Designing a nanobody against an AcrR family regulator

The surface this nanobody covered lay mostly on helices of an AcrR family transcriptional regulator from Frigoribacterium faeni. It mixed small alanines and larger hydrophobic side chains with charged residues, most of them acidic. All structures and binding effects described here are computational predictions, not experimental findings.

Target sequence: MARWRSDTRERLQAAALHLYLSRGYDETTAADIAEAAEVTERTFFRHFADKREVLFDGREFLTTAFVDRVASAPSDAEPLAIIASALDGAAAFFAPERREWSRSRQRIIDANPALQERELLKLAGLAVEIAEALRTRGVEEPAATLSAQSCLTVFGVAFAAWVADGETRPFGDIARATLHELTRVTAGPDAR

Starting nanobody: QVQLVESGGGSVQAGGSLRLSCVASGDVILIHAMGWFRQAPGKEREGVAALDRFFGKTYYADSVKGRFTVSLDNAKNTVYLQMNSLKPEDTALYYCAAAELPKRKMLEPKNYDYWGQGTQVTVSA

Predicted complex (target, then binder):
């Protein structure tokens, strides 16, 4: 067995992406994915609860990245600085080698309403967790909720830019620029 | 379908370097992996180096480890093979190949769906 062959979980993910793109999400079964990855269907279910979850693997790590940065921010940090730190934490999840995966994944999600609904539900859950982490730090409502929603708005705009055709900038750079733009968009005329 | 066009072959003295390029066009979104294969006269085609597009993993034949580097520019759909410290036994026709599906053996020619025409590399003693 060659030590440089793909990890089974990664082969299952790649096979799923290929089949979803070429055959369609609804037309692809877990058995099809397992066969394409040269493993058994039992092995597939050892890694994923169902074919949908292949596309949502590792979302717990993303949530943890946001929440840990919120929780660990200096006690005197302003909400904007906390959000910036949280976005930097998420940037580690979006390394350059993961961009092509993310591009392909997003095309599949965008083409399938049921997957879009699941993505939106998971993002809404993330916003709740960020707001709760902010409240635990003493940020009052509605500032905690507004800050969490602003963080996800910046994340969403930055991610869309990051997966756009021809984009080469690291996610963190895009996210920082996007956060800066949010502050400009929300500044009143009298702010300066 | 996918089309693959190699370039960068040529003649070089032992110890020299060459860089091969392969541009993929067509339905490139369906490609999981790209790789380099070679065939010396009288020999069977063998895997040299490959990479997967989604996870960035690279694979090398033992005979080229430390001397050859495979890389990918996803924006240009171009895979490169940097060949350093070339030896006469590296002389071969070098083929670019692409695979739609992941396989256990990324250096096995039968696992690749699309092939380029090949570019000659000649290393003189």
């Amino acid at each position: 067995m060659a030590r440089w062959r793909s990890d089974t979980r990664e082969r299952l993910q790649a096979a799923a992406l290929h089949l979803y793109l070429s055959r369609g999400y609804d037309e692809t079964t877990a058995a099809d994915i397992a066969e394409a990855a040269e493993v058994t269907e039992r092995t597939f279910f050892r890694h994923f609860a169902d074919k949908r979850e292949v596309l949502f693997d590792g979302r717990e790590f993303l949530t943890t990245a946001f929440v840990d940065r919120v929780a660990s921010a200096p006690s005197d940090a302003e909400p904007l600085a906390i959000i910036a730190s949280a976005l930097d934490g998420a940037a580690a999840f979006f390394a350059p080698e993961r961009r092509e995966w993310s591009r392909s994944r997003q095309r599949i999600i965008d083409a399938n309403p049921a997957l879009q609904e699941r993505e939106l539900l998971k993002l809404a859950g993330l916003a709740v967790e960020i707001a709760e982490a902010l409240r635990t730090r003493g940020v009052e409502e509605p500032a905690a909720t507004l800050s969490a929603q602003s963080c996800l708005t910046v994340f969403g705009v930055a991610f869309a830019a990051w997966v756009a055709d021809g984009e080469t900038r690291p996610f963190g750079d895009i996210a920082r620029a996007t956060l800066h733009e949010l502050t400009r968009v929300t500044a009143g005329p009298d702010a300066r | 379908q996918v089309q693959l066009v190699e370039s960068g072959g040529g003649s070089v003295q032992a110890g020299g370097s060459l860089r091969l390029s392969c541009v993929a066009s067509g339905d490139v979104i369906l490609i999981h992996a790209m790789g380099w294969f070679r065939q010396a006269p009288g020999k069977e085609r063998e895997g040299v180096a490959a990479l997967d597009r989604f996870f960035g993993k690279t694979y090398y034949a033992d005979s080229v480890k430390g001397r050859f580097t495979v890389s990918l520019d996803n924006a240009k759909n171009t895979v490169y093979l940097q060949m350093n410290s070339l030896k006469p036994e590296d002389t071969a026709l070098y083929y670019c190949a692409a695979a739609e599906l992941p396989k256990r053996k990324m250096l096995e020619p039968k696992n690749y769906d699309y092939w380029g025409q090949g570019t000659q590399v000649t290393v003189s003693a």

Residues are numbered sequentially along each chain, without an antibody numbering scheme. A script chose the mutations, applying each set to the best design so far.

In trial 1, Phe54→Tyr/Glu100→Leu yielded a binder predicted to grip the target more firmly than the starting design. In CDR2, Tyr54 kept the phenylalanine's contacts with target Leu17, Glu100 and Trp101, reached Ala14, and added hydrogen bonds to Ser104 and, through the backbone, Arg98. In CDR3, Leu100 still lay against target His18 and gained a backbone hydrogen bond to it. Either could have helped, and both were carried forward.

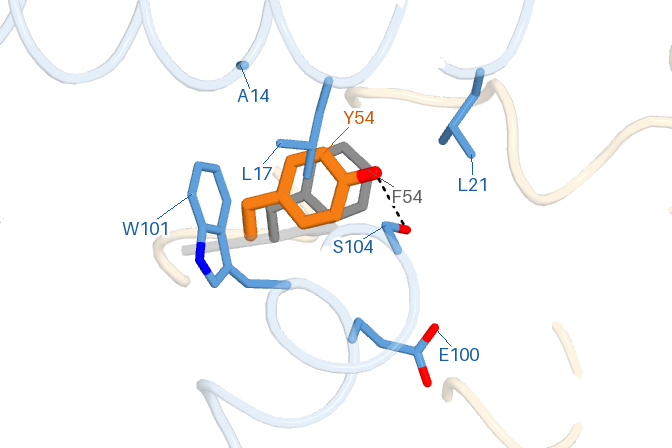
Phe54→Tyr near target Leu17, Trp101 and Ser104, with the old side chain gray, the new one orange and target residues blue. The close-ups each come from a single predicted structure, whose polar contacts are dashed; the text follows the consensus of the predictions, so the two can differ.

With Arg53→Glu/Lys103→Glu, in trial 2, the binder was predicted to grip far worse, and it could not be placed reliably on the target. Arg53 in CDR2 had formed a salt bridge with target Glu100, while Lys103 in CDR3 had only grazed target Arg11 and Glu38. Both charge reversals would put an acid near a target glutamate, so repulsion was a plausible cause.

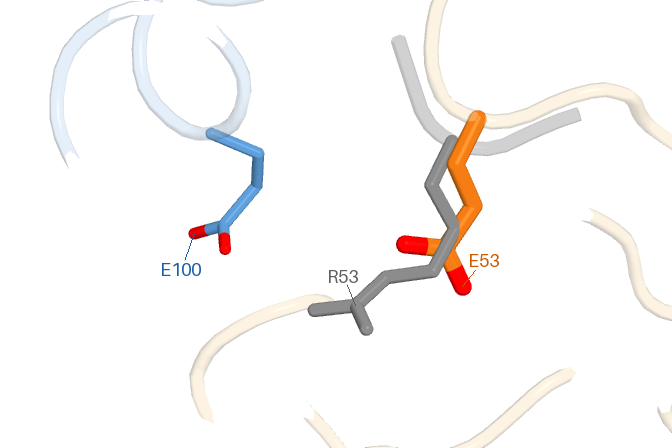
Arg53→Glu beside target Glu100, with the variant laid onto the earlier design's pose.

Under trial 3's His32→Gln/Arg53→Lys, predicted binding was much worse. His32 in CDR1 had merely brushed target Ala14, and lysine preserved the charge at position 53, yet no dependable pose emerged. The salt bridge to target Glu100 may have needed arginine's reach and broad charged tip, though the glutamine could also have been responsible.

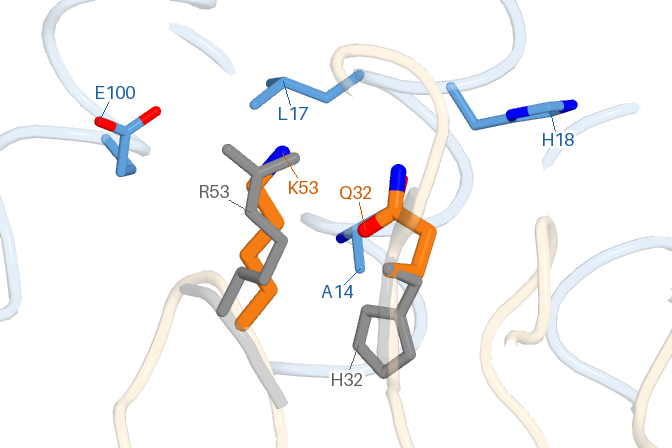
Arg53→Lys and His32→Gln with target Ala14, Leu17, His18 and Glu100.

With Phe55→Tyr/Leu100→Ala, in trial 4, the design ranked far below the best design so far as a predicted binder. Tyr55 in CDR2 stayed against target Glu10 and hydrogen-bonded to Gln13, but left Trp101. Ala100 hardly reached target His18 and lost the backbone hydrogen bond there, while the binder's Ile29 and Tyr54 lost their links to target Leu21 and Arg98, respectively. The new polar contact apparently could not offset these losses.

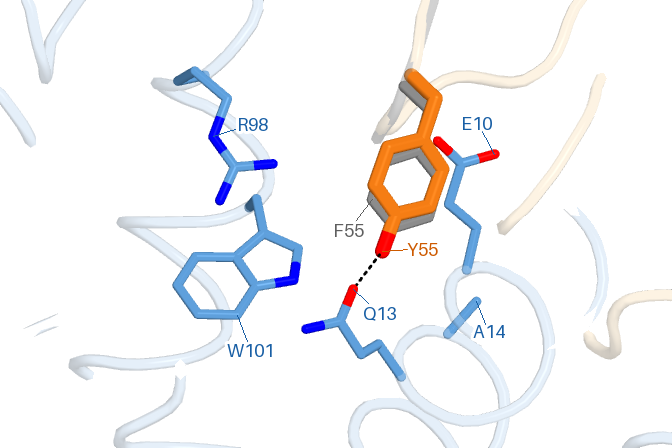
Phe55→Tyr with target Glu10, Gln13 and Trp101.

Trial 5 introduced Tyr54→Glu/Leu101→Ile, and the predicted effect on binding was strongly unfavorable. The complex had no trustworthy arrangement. Glutamate would bring a negative charge into the tyrosine's largely hydrophobic site, close to target Glu100, which seemed the likelier problem. Isoleucine, branching nearer the backbone, might also have fitted poorly where Leu101 had met target His18 and Ala36.

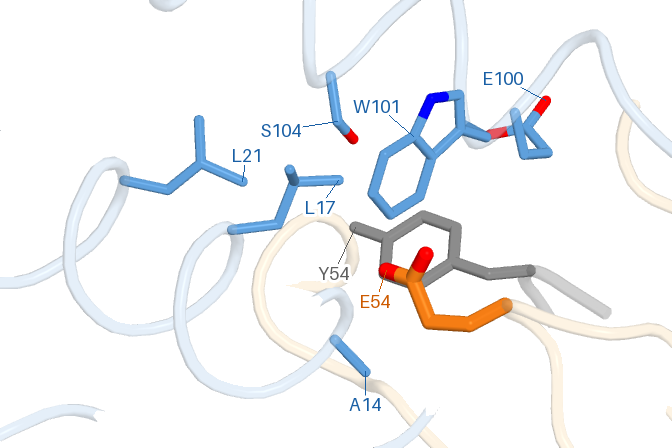
Tyr54→Glu among target Leu17, Glu100 and Trp101, overlaid on the earlier design's pose.

In trial 6, His32→Phe/Lys103→His produced a binder expected to hold the target more firmly than the best design so far. Phe32 rested against target Ala14, which histidine had only skimmed, and His103 turned a glancing contact with target Glu38 into a hydrogen bond. A nonpolar ring suits an alanine's methyl group, and histidine can donate a hydrogen bond to a carboxylate, so both may have contributed. The binder's Phe55 lost touch with target Gln13, but the pair was kept.

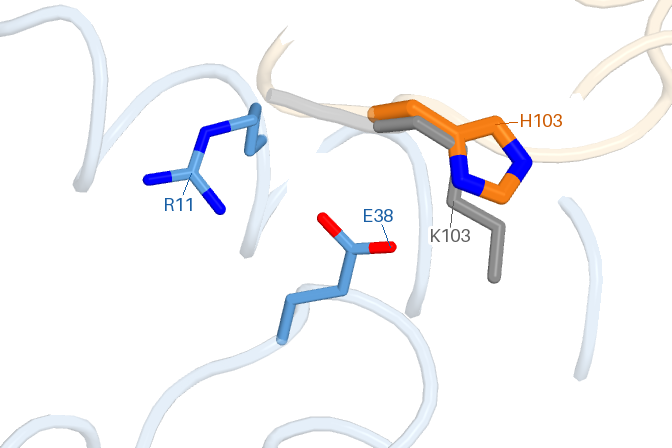
Lys103→His with target Arg11 and Glu38.

With Arg53→Phe/Pro102→Ser, in trial 7, the modelled grip was far worse, and the binder's position became uncertain. Phenylalanine could not replace the salt bridge to target Glu100. Pro102 in CDR3 had nestled against target Arg11, Ala14 and Ala15, and serine offered neither its nonpolar ring nor its backbone rigidity. Either loss might have been enough.

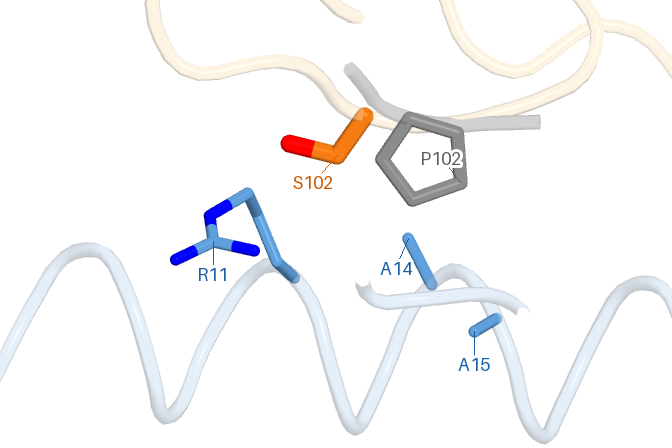
Pro102→Ser with target Arg11, Ala14 and Ala15.

Under Phe55→Val/Pro102→Ser, trial 8, computed binding was again much worse, with no credible placement. Valine was probably too short to span target Glu10 and Trp101 as Phe55 had. This time the binder retained Arg53, which strengthened the suspicion against Ser102 without isolating it.

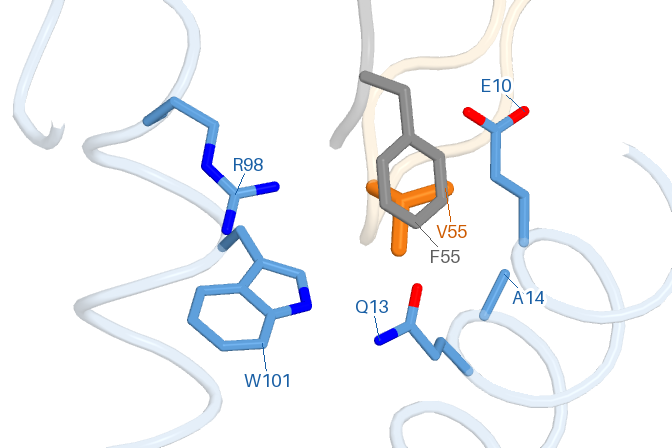
Phe55→Val with target Glu10, Gln13 and Trp101.

With Tyr54→Phe/Arg104→Lys, in trial 9, the predicted ranking was about level with the best design so far, which stayed in place. Phe54 kept the tyrosine's contacts except for target Ser104, suggesting that the ring mattered more than the hydroxyl. In CDR3, Lys104 remained near the like-charged target Arg11 and settled against Glu38, but lost arginine's hydrogen bond to that residue's backbone. Small gains and losses may have cancelled.

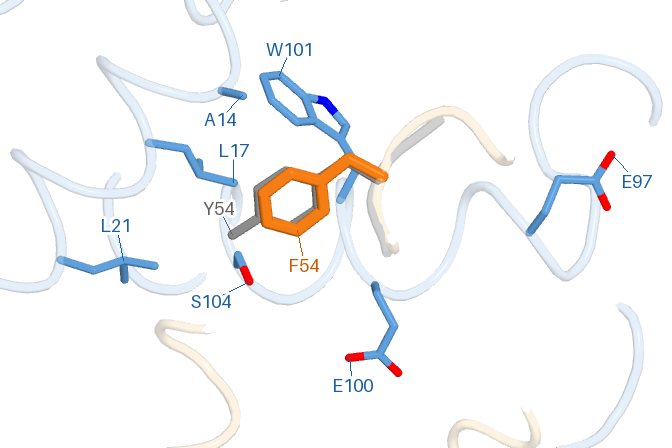
Tyr54→Phe with target Ala14, Leu17, Trp101 and Ser104.

Trial 10 tested Phe55→Lys/Pro102→Gly, which proved highly unfavorable for predicted binding. Lysine might have paired with target Glu10, but no convincing pose was found. The binder had given up an aromatic ring beside target Trp101, and glycine would both loosen CDR3 and uncover target Ala14 and Ala15.

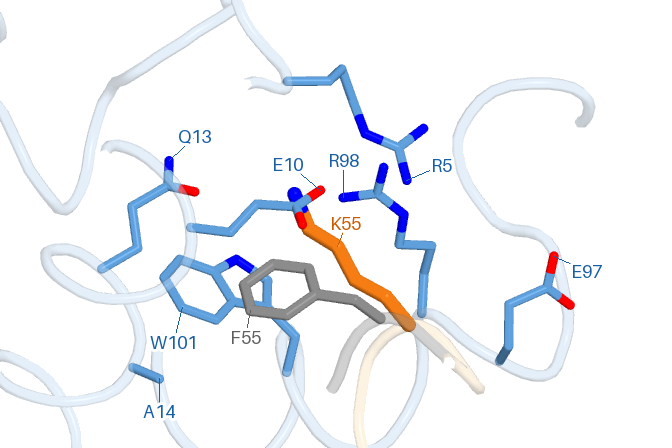
Phe55→Lys near target Glu10 and Trp101, superimposed on the earlier design's pose.

In trial 11, Phe32→Ala/Tyr54→Phe gave a binder predicted to grip far less firmly. Ala32 made no consistent contact with the target, and Phe54 lost target Ala14 and Ser104, so neither position covered Ala14. Because Phe54 had been tolerated in trial 9, albeit alongside Lys104, suspicion fell mainly on the loss of bulk at position 32.

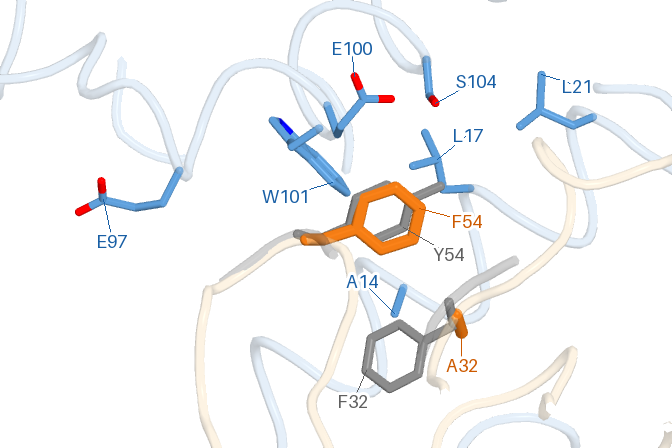
Tyr54→Phe and Phe32→Ala with target Ala14, Leu17, Trp101 and Ser104.

With Ile29→Trp/Leu30→Gln, both in CDR1, trial 12's binder was expected to hold on far worse. Trp29 kept target Leu21 but traded Arg107 for Ser22. Gln30 gave up leucine's contacts with target Leu21 and Ser22 and its backbone hydrogen bond to His18. In CDR3, Leu100 also lost its hydrogen bond to target His18, and Arg104 no longer leaned on Arg11. This patch seemed to prefer the original aliphatic pair.

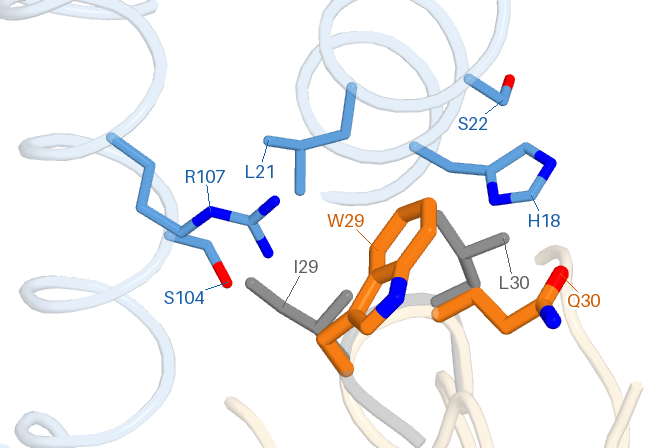
Ile29→Trp and Leu30→Gln with target His18, Leu21, Ser22 and Arg107.

Under Tyr54→Leu/Leu100→Tyr, in trial 13, predicted binding fell sharply. Leu54 no longer reached target Glu100 or Ser104, and Tyr100 touched target His18 without the backbone hydrogen bond. The binder's Phe32 and Phe55 picked up contacts, but Pro102 left target Arg11 and Ala15, and His103 lost its hydrogen bond to Glu38. The larger residue at position 100 may have pushed CDR3 out of place.

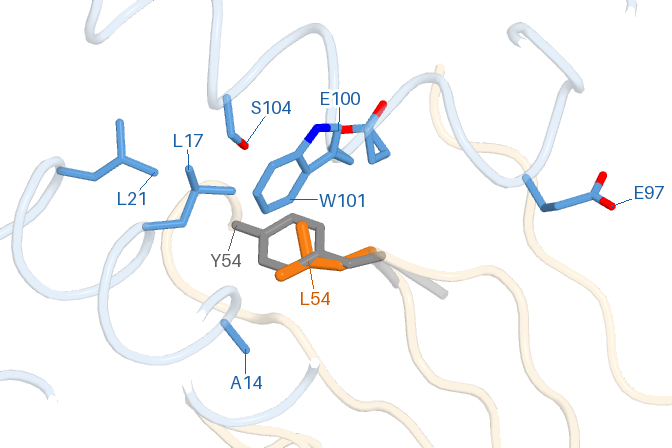
Tyr54→Leu with target Ala14, Leu17, Glu100, Trp101 and Ser104.

With Gly56→Ala/Arg104→Lys, in trial 14, the design ranked above the best design so far in predicted binding. Ala56 in CDR2 just grazed target Glu97, where glycine had made no lasting contact. Lys104 lay against target Glu38 and this time preserved the hydrogen bonding that arginine had made there. Lysine had brought no net gain with Phe54 in trial 9, so it may have benefited from Tyr54, or alanine may have steadied CDR2. Both mutations were carried forward.

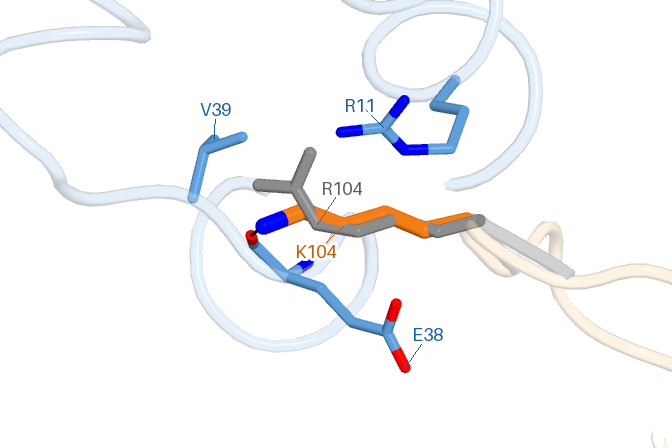
Arg104→Lys with target Arg11, Glu38 and Val39.

Trial 15 made Tyr54→Leu/Phe55→Met, and the computed effect on binding was very unfavorable. Leu54 retained most of the tyrosine's neighbors but lost target Ser104 and its hydrogen bond. Met55 moved from target Glu10 to Arg98 and Trp101. Both replacements were hydrophobic, which suggested that flat aromatic shape mattered too.

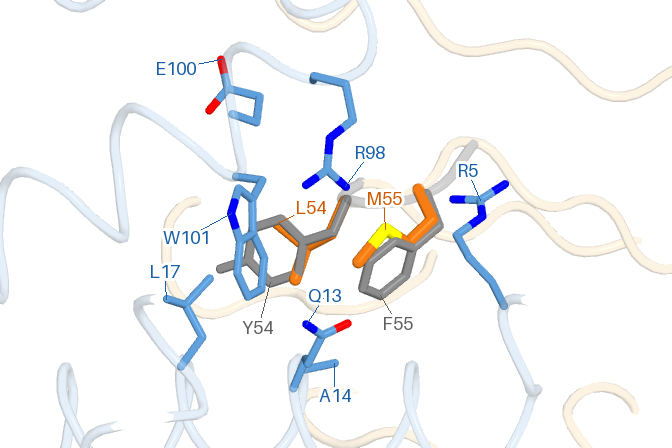
Tyr54→Leu and Phe55→Met with target Ala14, Leu17, Arg98 and Trp101.

In trial 16, Leu101→Phe/Pro102→Val yielded a binder with a far weaker predicted grip and no well-defined pose. Phenylalanine may have crowded the space Leu101 filled by target His18 and Ala36. Valine kept position 102 nonpolar beside target Ala14 and Ala15, but lacked proline's ability to fix the backbone.

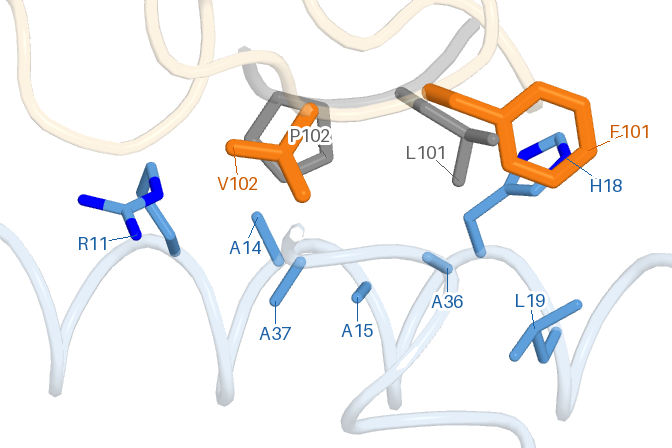
Pro102→Val and Leu101→Phe with target Ala14, Ala15, His18 and Ala36.

With Tyr54→Gln/His103→Asn, in trial 17, the binder was modelled as gripping much worse, and its placement was unresolved. Both amides can form hydrogen bonds, but that evidently did not suffice. Glutamine lacked a ring to set against target Leu17 and Trp101, and asparagine may have been too short for histidine's bond to target Glu38.

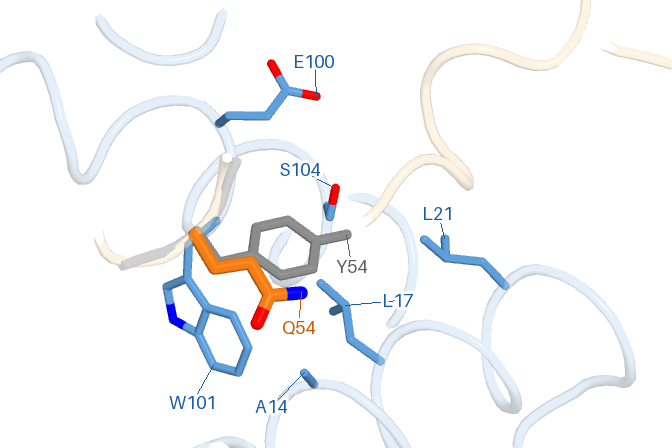
Tyr54→Gln with target Leu17, Trp101 and Ser104.

Under Arg53→Leu/Tyr54→Met, in trial 18, predicted binding was far worse, and no reliable complex emerged. Leucine removed the charge that had paired with target Glu100, while methionine replaced the neighboring ring and its hydrogen bond to target Ser104 with a flexible chain. CDR2 had probably lost its main footholds together.

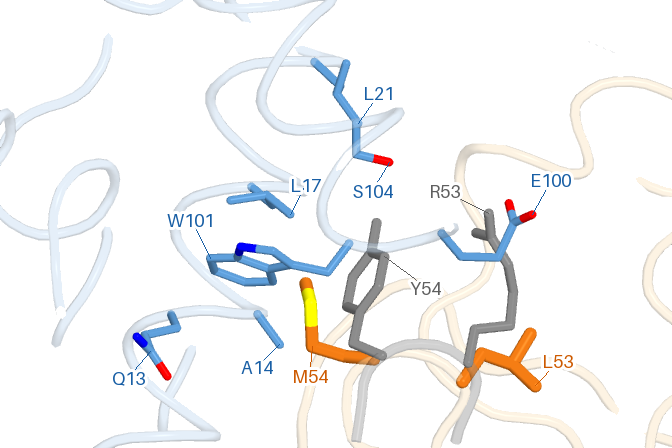
Tyr54→Met and Arg53→Leu near target Leu17, Glu100 and Trp101, laid onto the earlier design's pose.

The best design overall came from trial 14 and carried His32→Phe/Phe54→Tyr/Gly56→Ala/Glu100→Leu/Lys103→His/Arg104→Lys. It ranked far above the start in predicted binding, and its interface was modelled with confidence.

Final nanobody: QVQLVESGGGSVQAGGSLRLSCVASGDVILIFAMGWFRQAPGKEREGVAALDRYFAKTYYADSVKGRFTVSLDNAKNTVYLQMNSLKPEDTALYYCAAALLPHKKMLEPKNYDYWGQGTQVTVSA

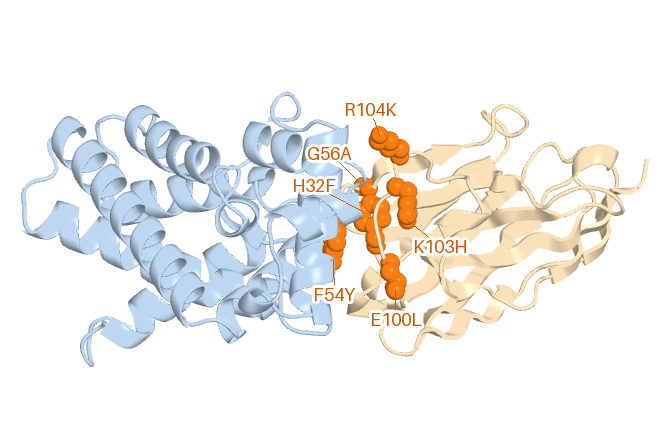
The whole final complex, with the target pale blue, the binder pale orange and the side chains that differ from the start as orange spheres.

Since mutations always came in pairs, preferences at single positions remain inferences. In CDR2, the predictions favored Arg53 opposite target Glu100, an aromatic ring at position 54 against target Ala14, Leu17 and Trp101, and Phe55 beside target Glu10. Tyrosine at 54 could also hydrogen-bond to target Ser104. The binder's Lys57, never varied, formed salt bridges with target Asp7 and Glu10.

Along the target helix running from Arg11 to Ser22, the predictions favored well-fitted nonpolar side chains: Ile29 and Leu30 by target Leu21, Phe32 over Ala14, Leu100 and Leu101 against His18, and a rigid Pro102 on Ala14 and Ala15. Binder positions 30 and 100 also made backbone hydrogen bonds to target His18, and His103 and Lys104 supplied polar contacts to target Glu38.

The predictions argued against putting acids near the target's glutamates, giving up the ring at binder position 54, shrinking Phe32, resizing the leucines at 100 and 101, or replacing Arg53, Phe55 or Pro102, even with something chemically similar.